Researcher: A tryptophan on a helix is the most distinctive residue at this site on the target, a bacterial DUF4911 domain-containing protein. The binder is an antibody Fv with heavy (HC) and light (LC) chains, each numbered sequentially.

Target: MSYCLYFQAHVKKESVWIVTSILRSCEHLAFDRNIDLPKSIFEFFVPADSVADFISLMDYFAKKELVFNLQQLPNRLLIEDV

Starting design: VH: QVQLQESGPGLVKPSETLSLTCTVSGGSVSSGGYNWGWIRQPPGKGLEWIGSISHDGTTLYNPSLKSRVTISVDTSKNQFSLKMNSMTAADTAVYYCARLRNGLGRSTQRGGPGSFDYWGQGTLVTVSS VL: QSALTQPPSVSGAPGQRVAISCTGSSAIKGLGLAIHWYQQLPRTAPKLLIYGKKNRPSGVPDRFSGSQSGTSASLVITGLQPEDEADYFCQSFEIEDLALVFGTGTKVTVL

The two are predicted to dock like this:
Amino acid sequence: MSYCLYFQAHVKKESVWIVTSILRSCEHLAFDRNIDLPKSIFEFFVPADSVADFISLMDYFAKKELVFNLQQLPNRLLIEDV
Amino acid sequence: QVQLQESGPGLVKPSETLSLTCTVSGGSVSSGGYNWGWIRQPPGKGLEWIGSISHDGTTLYNPSLKSRVTISVDTSKNQFSLKMNSMTAADTAVYYCARLRNGLGRSTQRGGPGSFDYWGQGTLVTVSS
Amino acid sequence: QSALTQPPSVSGAPGQRVAISCTGSSAIKGLGLAIHWYQQLPRTAPKLLIYGKKNRPSGVPDRFSGSQSGTSASLVITGLQPEDEADYFCQSFEIEDLALVFGTGTKVTVL
């Protein structure tokens, strides 16, 4: 199994549908989920083979002020006790 | 099961302000999975998005109309509203309210992010003296 | 001024296949923004027909299908029926102006 890298970012609330619509249009790019509704913080699980494309897309969103504070973090599924 | 219904005057004089209200039933304007939009259609012509409002009151407007449009939400009445200043004959149209899916909720068999999945029946607004 | 272009009209006999193009949606790094489709029967409100390029909402017959490559999309109606005579609009997001945009609309006539 290819492993996934883990990211979080703030997504501008009125633009969530834009960001999620584009990400879900790209097969195998990322799985996304909102993890903090009030703050509009999303997590992203990105296959290792797709990371360059994912970061390029997220950089574009940042230039359009749709996404902020993209961070790669330790994968929470490996850290959080489920 | 969600229903949207527009209400307001059908006739507006030139230079005056249009005020329309959309009443939502079978759902809540405060739901985090949806934004609420206004779309218009001049008779015999295409659809034009006017603007939308999120559950927390954040607005997004068509840039060509932004200077004269205000969209607001009244959670106590489960309504959202459109005001459009400085009406002209070119603003004569059917005005629709509609629910925009914003992707914070799960996709369902009714629609996905960026789509308008429920529409009101529309109300004709004529701008005439 | 609409960012999305559609043919003004298409026609077909009952049982035939018609296709409606929608072009000019925004792209990011070659990735086209998703296009949605609406059917507007005479004197009625639009109804969501296809969302997210190809997905049918519950209750939409499978003779309606959508596809998209880059900034160009197509709605196909197979087995054309008299009740399919309507106006059809595509819709997407235009990222440069941060605006929702509809296509110019296509009238489908059943001969």

Where does the binder sit?

Modeller: HC loops contact target Trp17 and its neighbours, while LC loops reach target Ile22, Cys26, Leu57 and Tyr60. Every structure and outcome here comes from computation, with no assay behind it. Each design is compared with the template, the best design so far.

Researcher: If HC H55Y is made, does binding to the target suffer?

Modeller: No, it is predicted to hold steady. Neither histidine nor tyrosine at this CDR-H2 position makes a lasting contact with the target, so the change of ring probably matters little. The template stays.

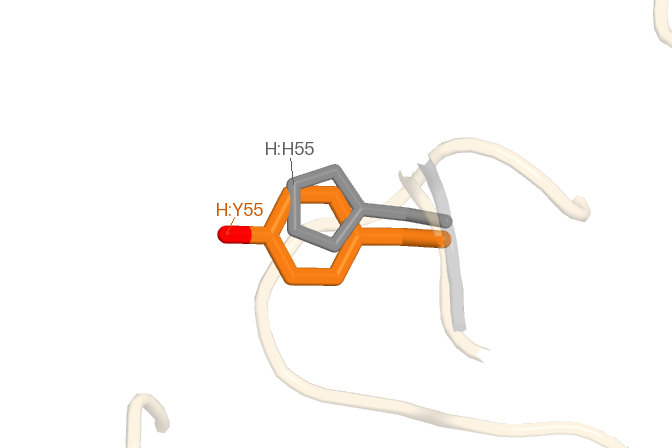
HC H55Y, with the old side chain in gray and the new in orange; target residues, blue elsewhere, are too distant to be drawn. Each close-up shows one of several predicted models, with close polar atoms joined by dashes; the description keeps to bonds found in a majority of the models.

Researcher: Does LC K53R compromise recognition of the target?

Modeller: No, predicted recognition improves. Lys53 in CDR-L2 only grazes target Ser25, whereas arginine hydrogen-bonds to that residue's backbone and lies against target Glu27. Its broad, positive guanidinium group plausibly suits a backbone carbonyl beside an acidic residue. LC Ala34 also gains a backbone hydrogen bond with target Ser25, and contacts around target Trp17 rearrange. This becomes the template.

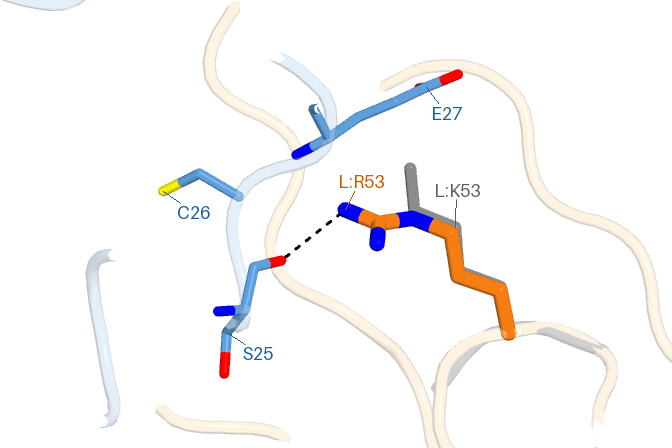
LC K53R beside target Ser25, Cys26 and Glu27.

Researcher: How do HC N35F, LC I95W and LC E96Y affect recognition?

Modeller: Predicted recognition suffers badly, and no reliable pose emerges. In the template, HC Asn35 touches target Trp17, LC Ile95 meets target Ile22, Leu57 and Tyr60, and the backbones of LC Ile95 and Glu96 hydrogen-bond to that tyrosine. Three large rings may overcrowd these surfaces, but none can be blamed individually.

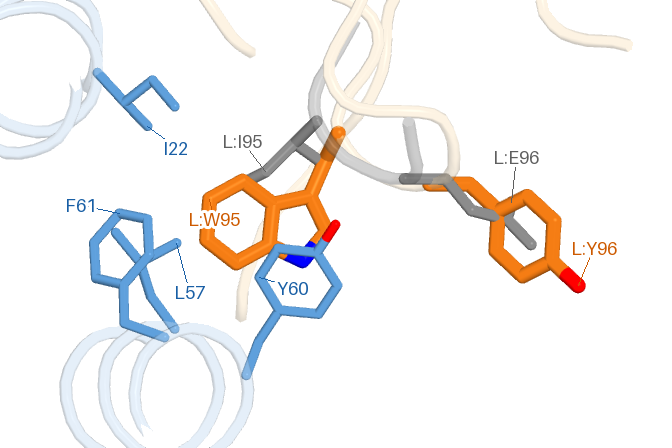
LC I95W and E96Y laid onto the earlier pose, near target Ile22, Leu57, Tyr60 and Phe61.

Researcher: I only have budget for designs that improve binding. Does HC L60E with LC G32M and A34S qualify?

Modeller: It doesn't; predicted binding goes down. HC Glu60 keeps leucine's contacts with target Trp17 and Ile18, but a charge may be unwelcome on that hydrophobic surface. LC Met32, like glycine, only brushes the target. LC Ser34 adds a hydrogen bond to the target Ser25 backbone, while CDR-L3 loses a contact with target Ile22 and a hydrogen bond to target Tyr60.

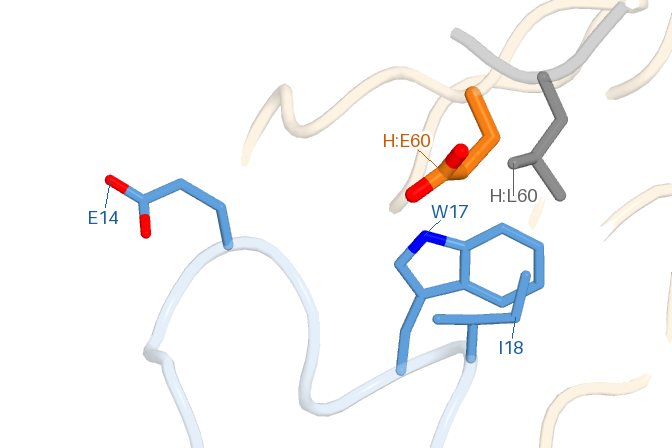
HC L60E beside target Glu14, Trp17 and Ile18.

Researcher: Would binding suffer with HC N102Y, LC L31H and LC G32Q?

Modeller: Yes, it is expected to. HC Tyr102 keeps target Trp17 and adds target Ser21 and Arg24, but neighbouring HC Gly103 loses its backbone hydrogen bond to that serine. LC His31 leaves target Cys26 and Leu57 for Leu29 and a hydrogen bond to Asp53, while LC Gln32 stays peripheral. The new contacts apparently fail to repay those lost.

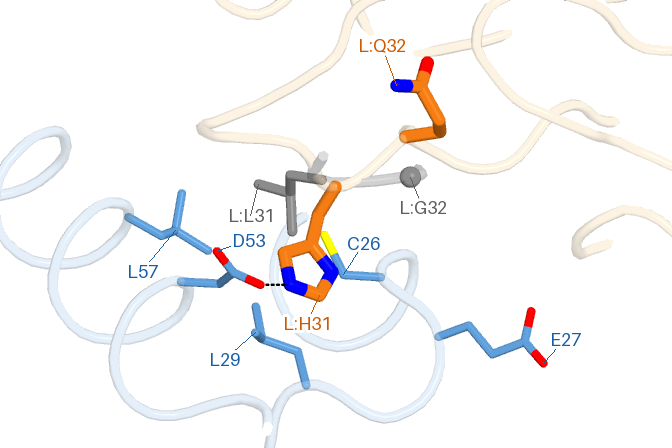
LC L31H and G32Q near target Cys26, Glu27, Leu29, Asp53 and Leu57.

Researcher: Does LC L100F compromise recognition?

Modeller: Yes, severely in the prediction, with no dependable pose. Leu100 in CDR-L3 has no steady target contact, so the contacts don't explain this. Perhaps the larger ring disturbs the loop's support or the pairing of the chains.

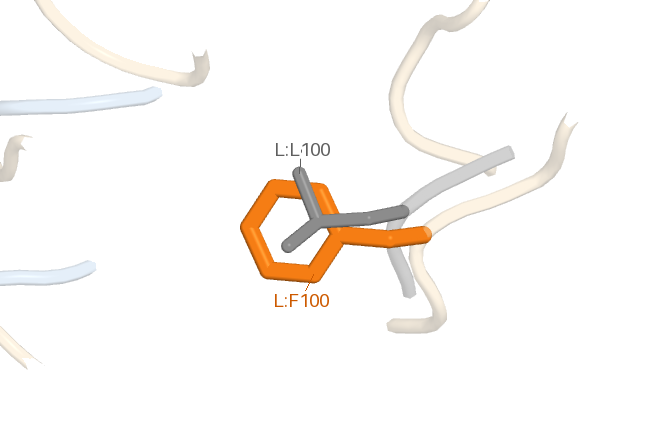
LC L100F, with no target residue near enough to be drawn.

Researcher: Could you help me understand the effect of LC A34I?

Modeller: Modelled recognition suffers. Ala34 in CDR-L1 rests against target Ser25, hydrogen-bonded backbone to backbone. Isoleucine also reaches target Ser21 and Ile22, but that bond disappears and the pose shifts. HC Asn35 and Leu60 leave target Trp17, although HC Asp56 gains a salt bridge to target Lys13. The branched side chain probably prevents the backbones from approaching closely.

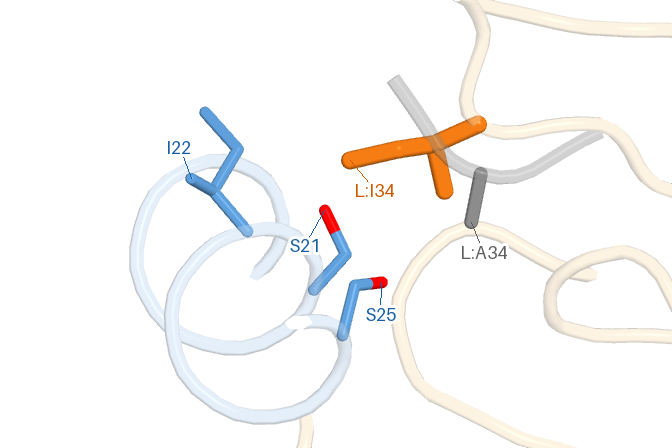
LC A34I beside target Ser21, Ile22 and Ser25.

Researcher: Does LC E96K qualify as an improvement?

Modeller: It doesn't; predicted binding is flat. Glu96 in CDR-L3 hydrogen-bonds to target Tyr60 through its backbone, and lysine keeps that bond and adds one to target Lys64, also through the backbone. Tolerance of a charge reversal suggests that the main chain does the work here. The template keeps glutamate.

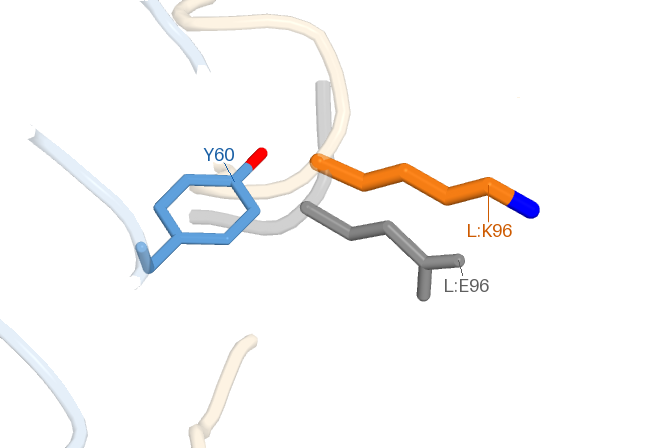
LC E96K beside target Tyr60.

Researcher: If we make HC G103H, LC L33S and LC D97S, does binding suffer?

Modeller: Yes, the predicted loss is large. HC His103 gives up glycine's backbone hydrogen bond to target Ser21, and adjacent HC Leu104 leaves target Trp17. LC Ser33 only skims target Ser25, where leucine sits firmly. LC position 97 has no steady contact either way. CDR-H3 may need glycine's flexibility, though the missing leucine could matter as much.

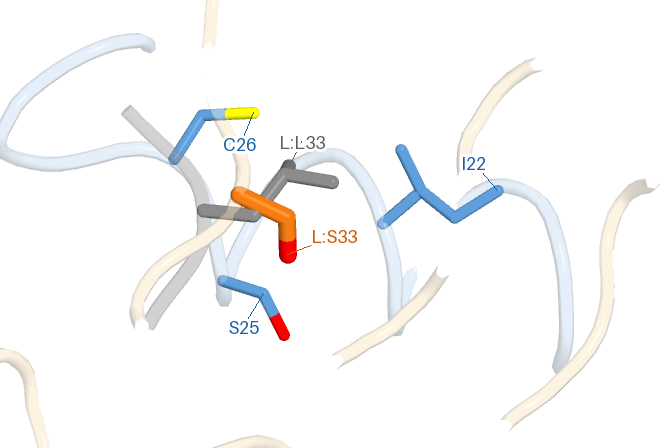
LC L33S near target Ile22, Ser25 and Cys26.

Researcher: Do LC I28L, E96P and A99G compromise recognition?

Modeller: No, recognition is predicted to improve. LC Leu28 keeps isoleucine's contact with target Leu57 and adds target Tyr60, covering more of this hydrophobic patch. LC Pro96 retains the backbone hydrogen bond to that tyrosine and may stiffen CDR-L3. LC position 99 stays out of contact. The credit can't be divided, and all three substitutions enter the template.

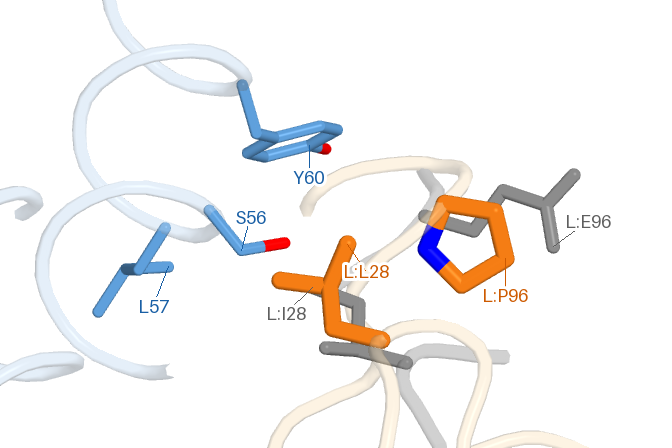
LC I28L and E96P near target Ser56, Leu57 and Tyr60.

Researcher: What do HC T58S, LC G32S and LC L33P do to recognition?

Modeller: It suffers in the prediction. HC Ser58 hydrogen-bonds to the backbone of target Glu14, which threonine only brushes, and LC Ser32 remains marginal. LC Pro33 trades leucine's contact with target Ser25 for Cys26. Proline might distort CDR-L1 just before LC Ala34, though this design doesn't isolate it.

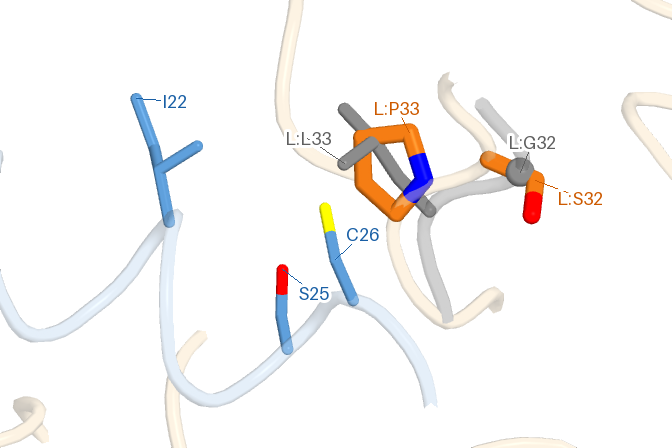
LC L33P and G32S near target Ile22, Ser25 and Cys26.

Researcher: On my budget, does HC D56S with LC L33P and F93I qualify?

Modeller: It doesn't; computed binding falls sharply. LC Phe93 in CDR-L3 spans target Ile18, Ser21 and Ile22, and the smaller isoleucine no longer reaches Ile18. LC Pro33 loosens the contact with target Ser25, and HC Ser56 loses aspartate's faint touch on target Glu14. Thinner hydrophobic coverage of the helix is a plausible cause.

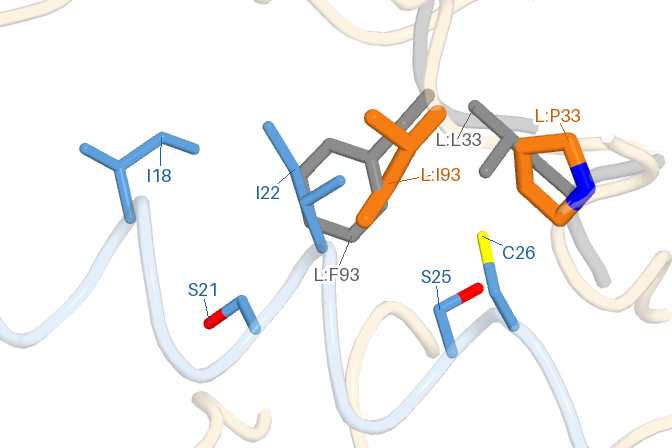
LC F93I and L33P near target Ile18, Ser21, Ile22, Ser25 and Cys26.

Researcher: Would HC S31D, LC A34P and LC F93L make binding suffer?

Modeller: Yes, heavily, by prediction. LC Leu93 also falls short of target Ile18. LC Pro34 has no amide hydrogen to donate, and the backbone bond with target Ser25 disappears. LC Leu33 loses that serine too, and LC Arg53 comes away from target Glu27. HC position 31 is out of contact throughout, so the LC substitutions are the likelier causes.

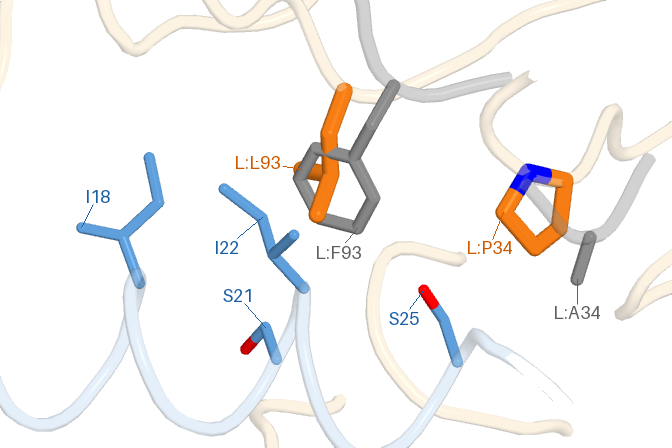
LC F93L and A34P near target Ile18, Ser21, Ile22 and Ser25.

Researcher: Is recognition compromised by HC N102Q, LC K29G and LC I95H?

Modeller: Yes, predicted recognition is far poorer, and the binder finds no trustworthy placement. In the template, HC Asn102 touches target Trp17, LC Lys29 grazes target Asp53, and LC Ile95 lies against target Tyr60. A more polar histidine may suit that surface poorly, but without a pose this is conjecture.

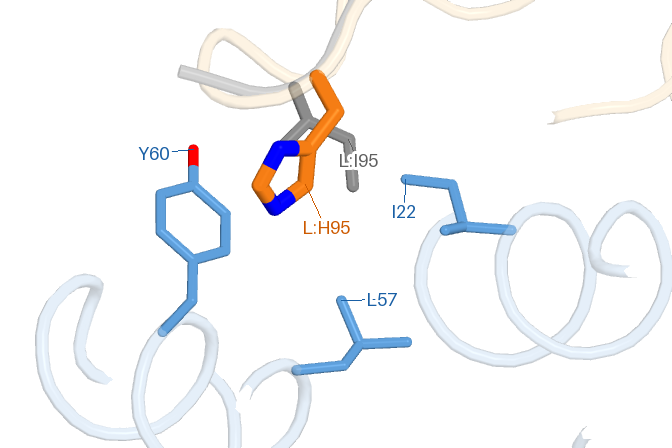
LC I95H near target Ile22, Leu57 and Tyr60.

Researcher: How does recognition respond to HC T58S with LC L31I and G32S?

Modeller: It improves in the prediction. HC Ser58 again hydrogen-bonds to the target Glu14 backbone, LC position 31 moves from target Leu57 to Asp53, and LC Ser32 stays at the fringe. The same two serines fare worse alongside LC L33P, which suggests that the proline hurts, the isoleucine helps, or both. All three substitutions join the template.

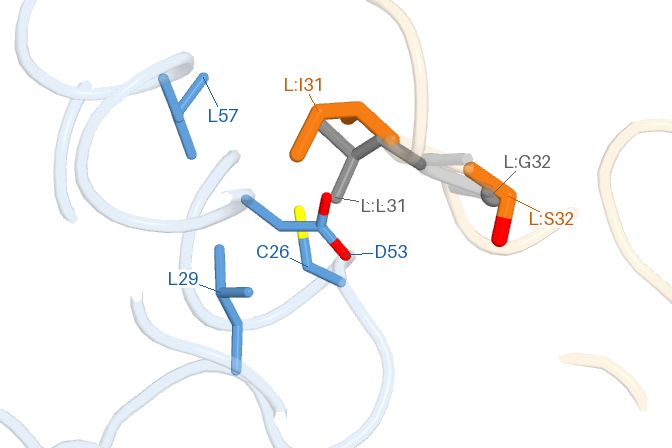
LC L31I and G32S near target Cys26, Leu29, Asp53 and Leu57.

Researcher: Does HC G103E with LC L28V and A34Q earn a place in my budget?

Modeller: It doesn't; expected binding drops steeply. HC Glu103 loses glycine's backbone hydrogen bonds to target Ser21 and Arg24. The shorter LC Val28 keeps target Tyr60 but exchanges Leu57 for Ser56. LC Gln34 retains its backbone bond with target Ser25, yet LC Arg53 loses its own, and HC Ser58 releases target Glu14. With several anchors weakened, no single substitution explains the drop.

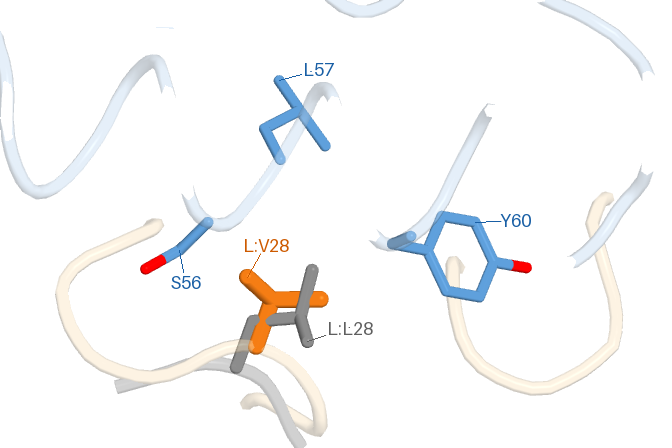
LC L28V near target Ser56, Leu57 and Tyr60.

Researcher: Which design is best overall?

Modeller: The template carrying HC T58S and LC I28L, L31I, G32S, K53R, E96P and A99G. It is predicted to bind far better than the starting design, with moderate confidence in its interface.

Final design: VH: QVQLQESGPGLVKPSETLSLTCTVSGGSVSSGGYNWGWIRQPPGKGLEWIGSISHDGSTLYNPSLKSRVTISVDTSKNQFSLKMNSMTAADTAVYYCARLRNGLGRSTQRGGPGSFDYWGQGTLVTVSS VL: QSALTQPPSVSGAPGQRVAISCTGSSALKGISLAIHWYQQLPRTAPKLLIYGRKNRPSGVPDRFSGSQSGTSASLVITGLQPEDEADYFCQSFEIPDLGLVFGTGTKVTVL

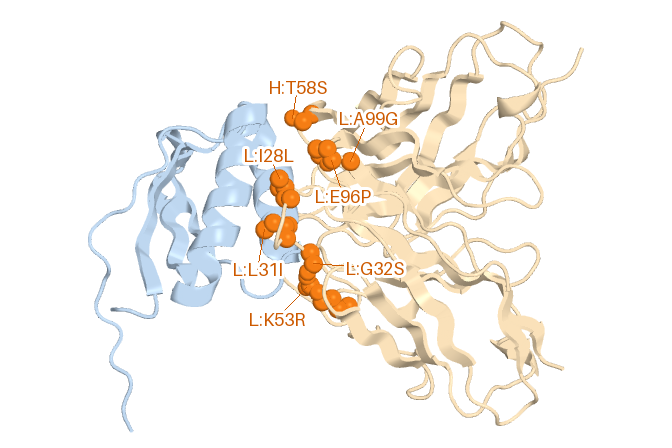
The final complex, with the target pale blue, the binder pale orange and side chains that differ from the start as orange spheres.

Researcher: What does this target want from a binder?

Modeller: The predictions favor surrounding target Trp17 with uncharged side chains, here HC Asn35, Ser54, Leu60, Asn102 and Leu104. They favor an aromatic ring at LC 93 spanning target Ile18 to Ile22, and aliphatic residues such as LC Leu28, Ile95 and Leu98 against the patch around target Leu57 and Tyr60.

Polar recognition relies largely on backbones. The favored arrangement has glycine at HC 103 beside target Ser21 and Arg24, serine at HC 58 beside target Glu14, and leucine and alanine at LC 33 and 34 against target Ser25. Arginine at LC 53, the only gain isolated by a single substitution, bonds to that serine's backbone and, in the final design, forms a salt bridge with target Glu27. LC 96 tolerates quite different side chains while its backbone meets target Tyr60.

The predictions argue against branched bulk at LC 34 and phenylalanine at LC 100. Less directly, since these come only in combinations, they discourage proline at LC 33 or 34, a smaller residue at LC 93, a ring at LC 95 and replacement of HC Gly103.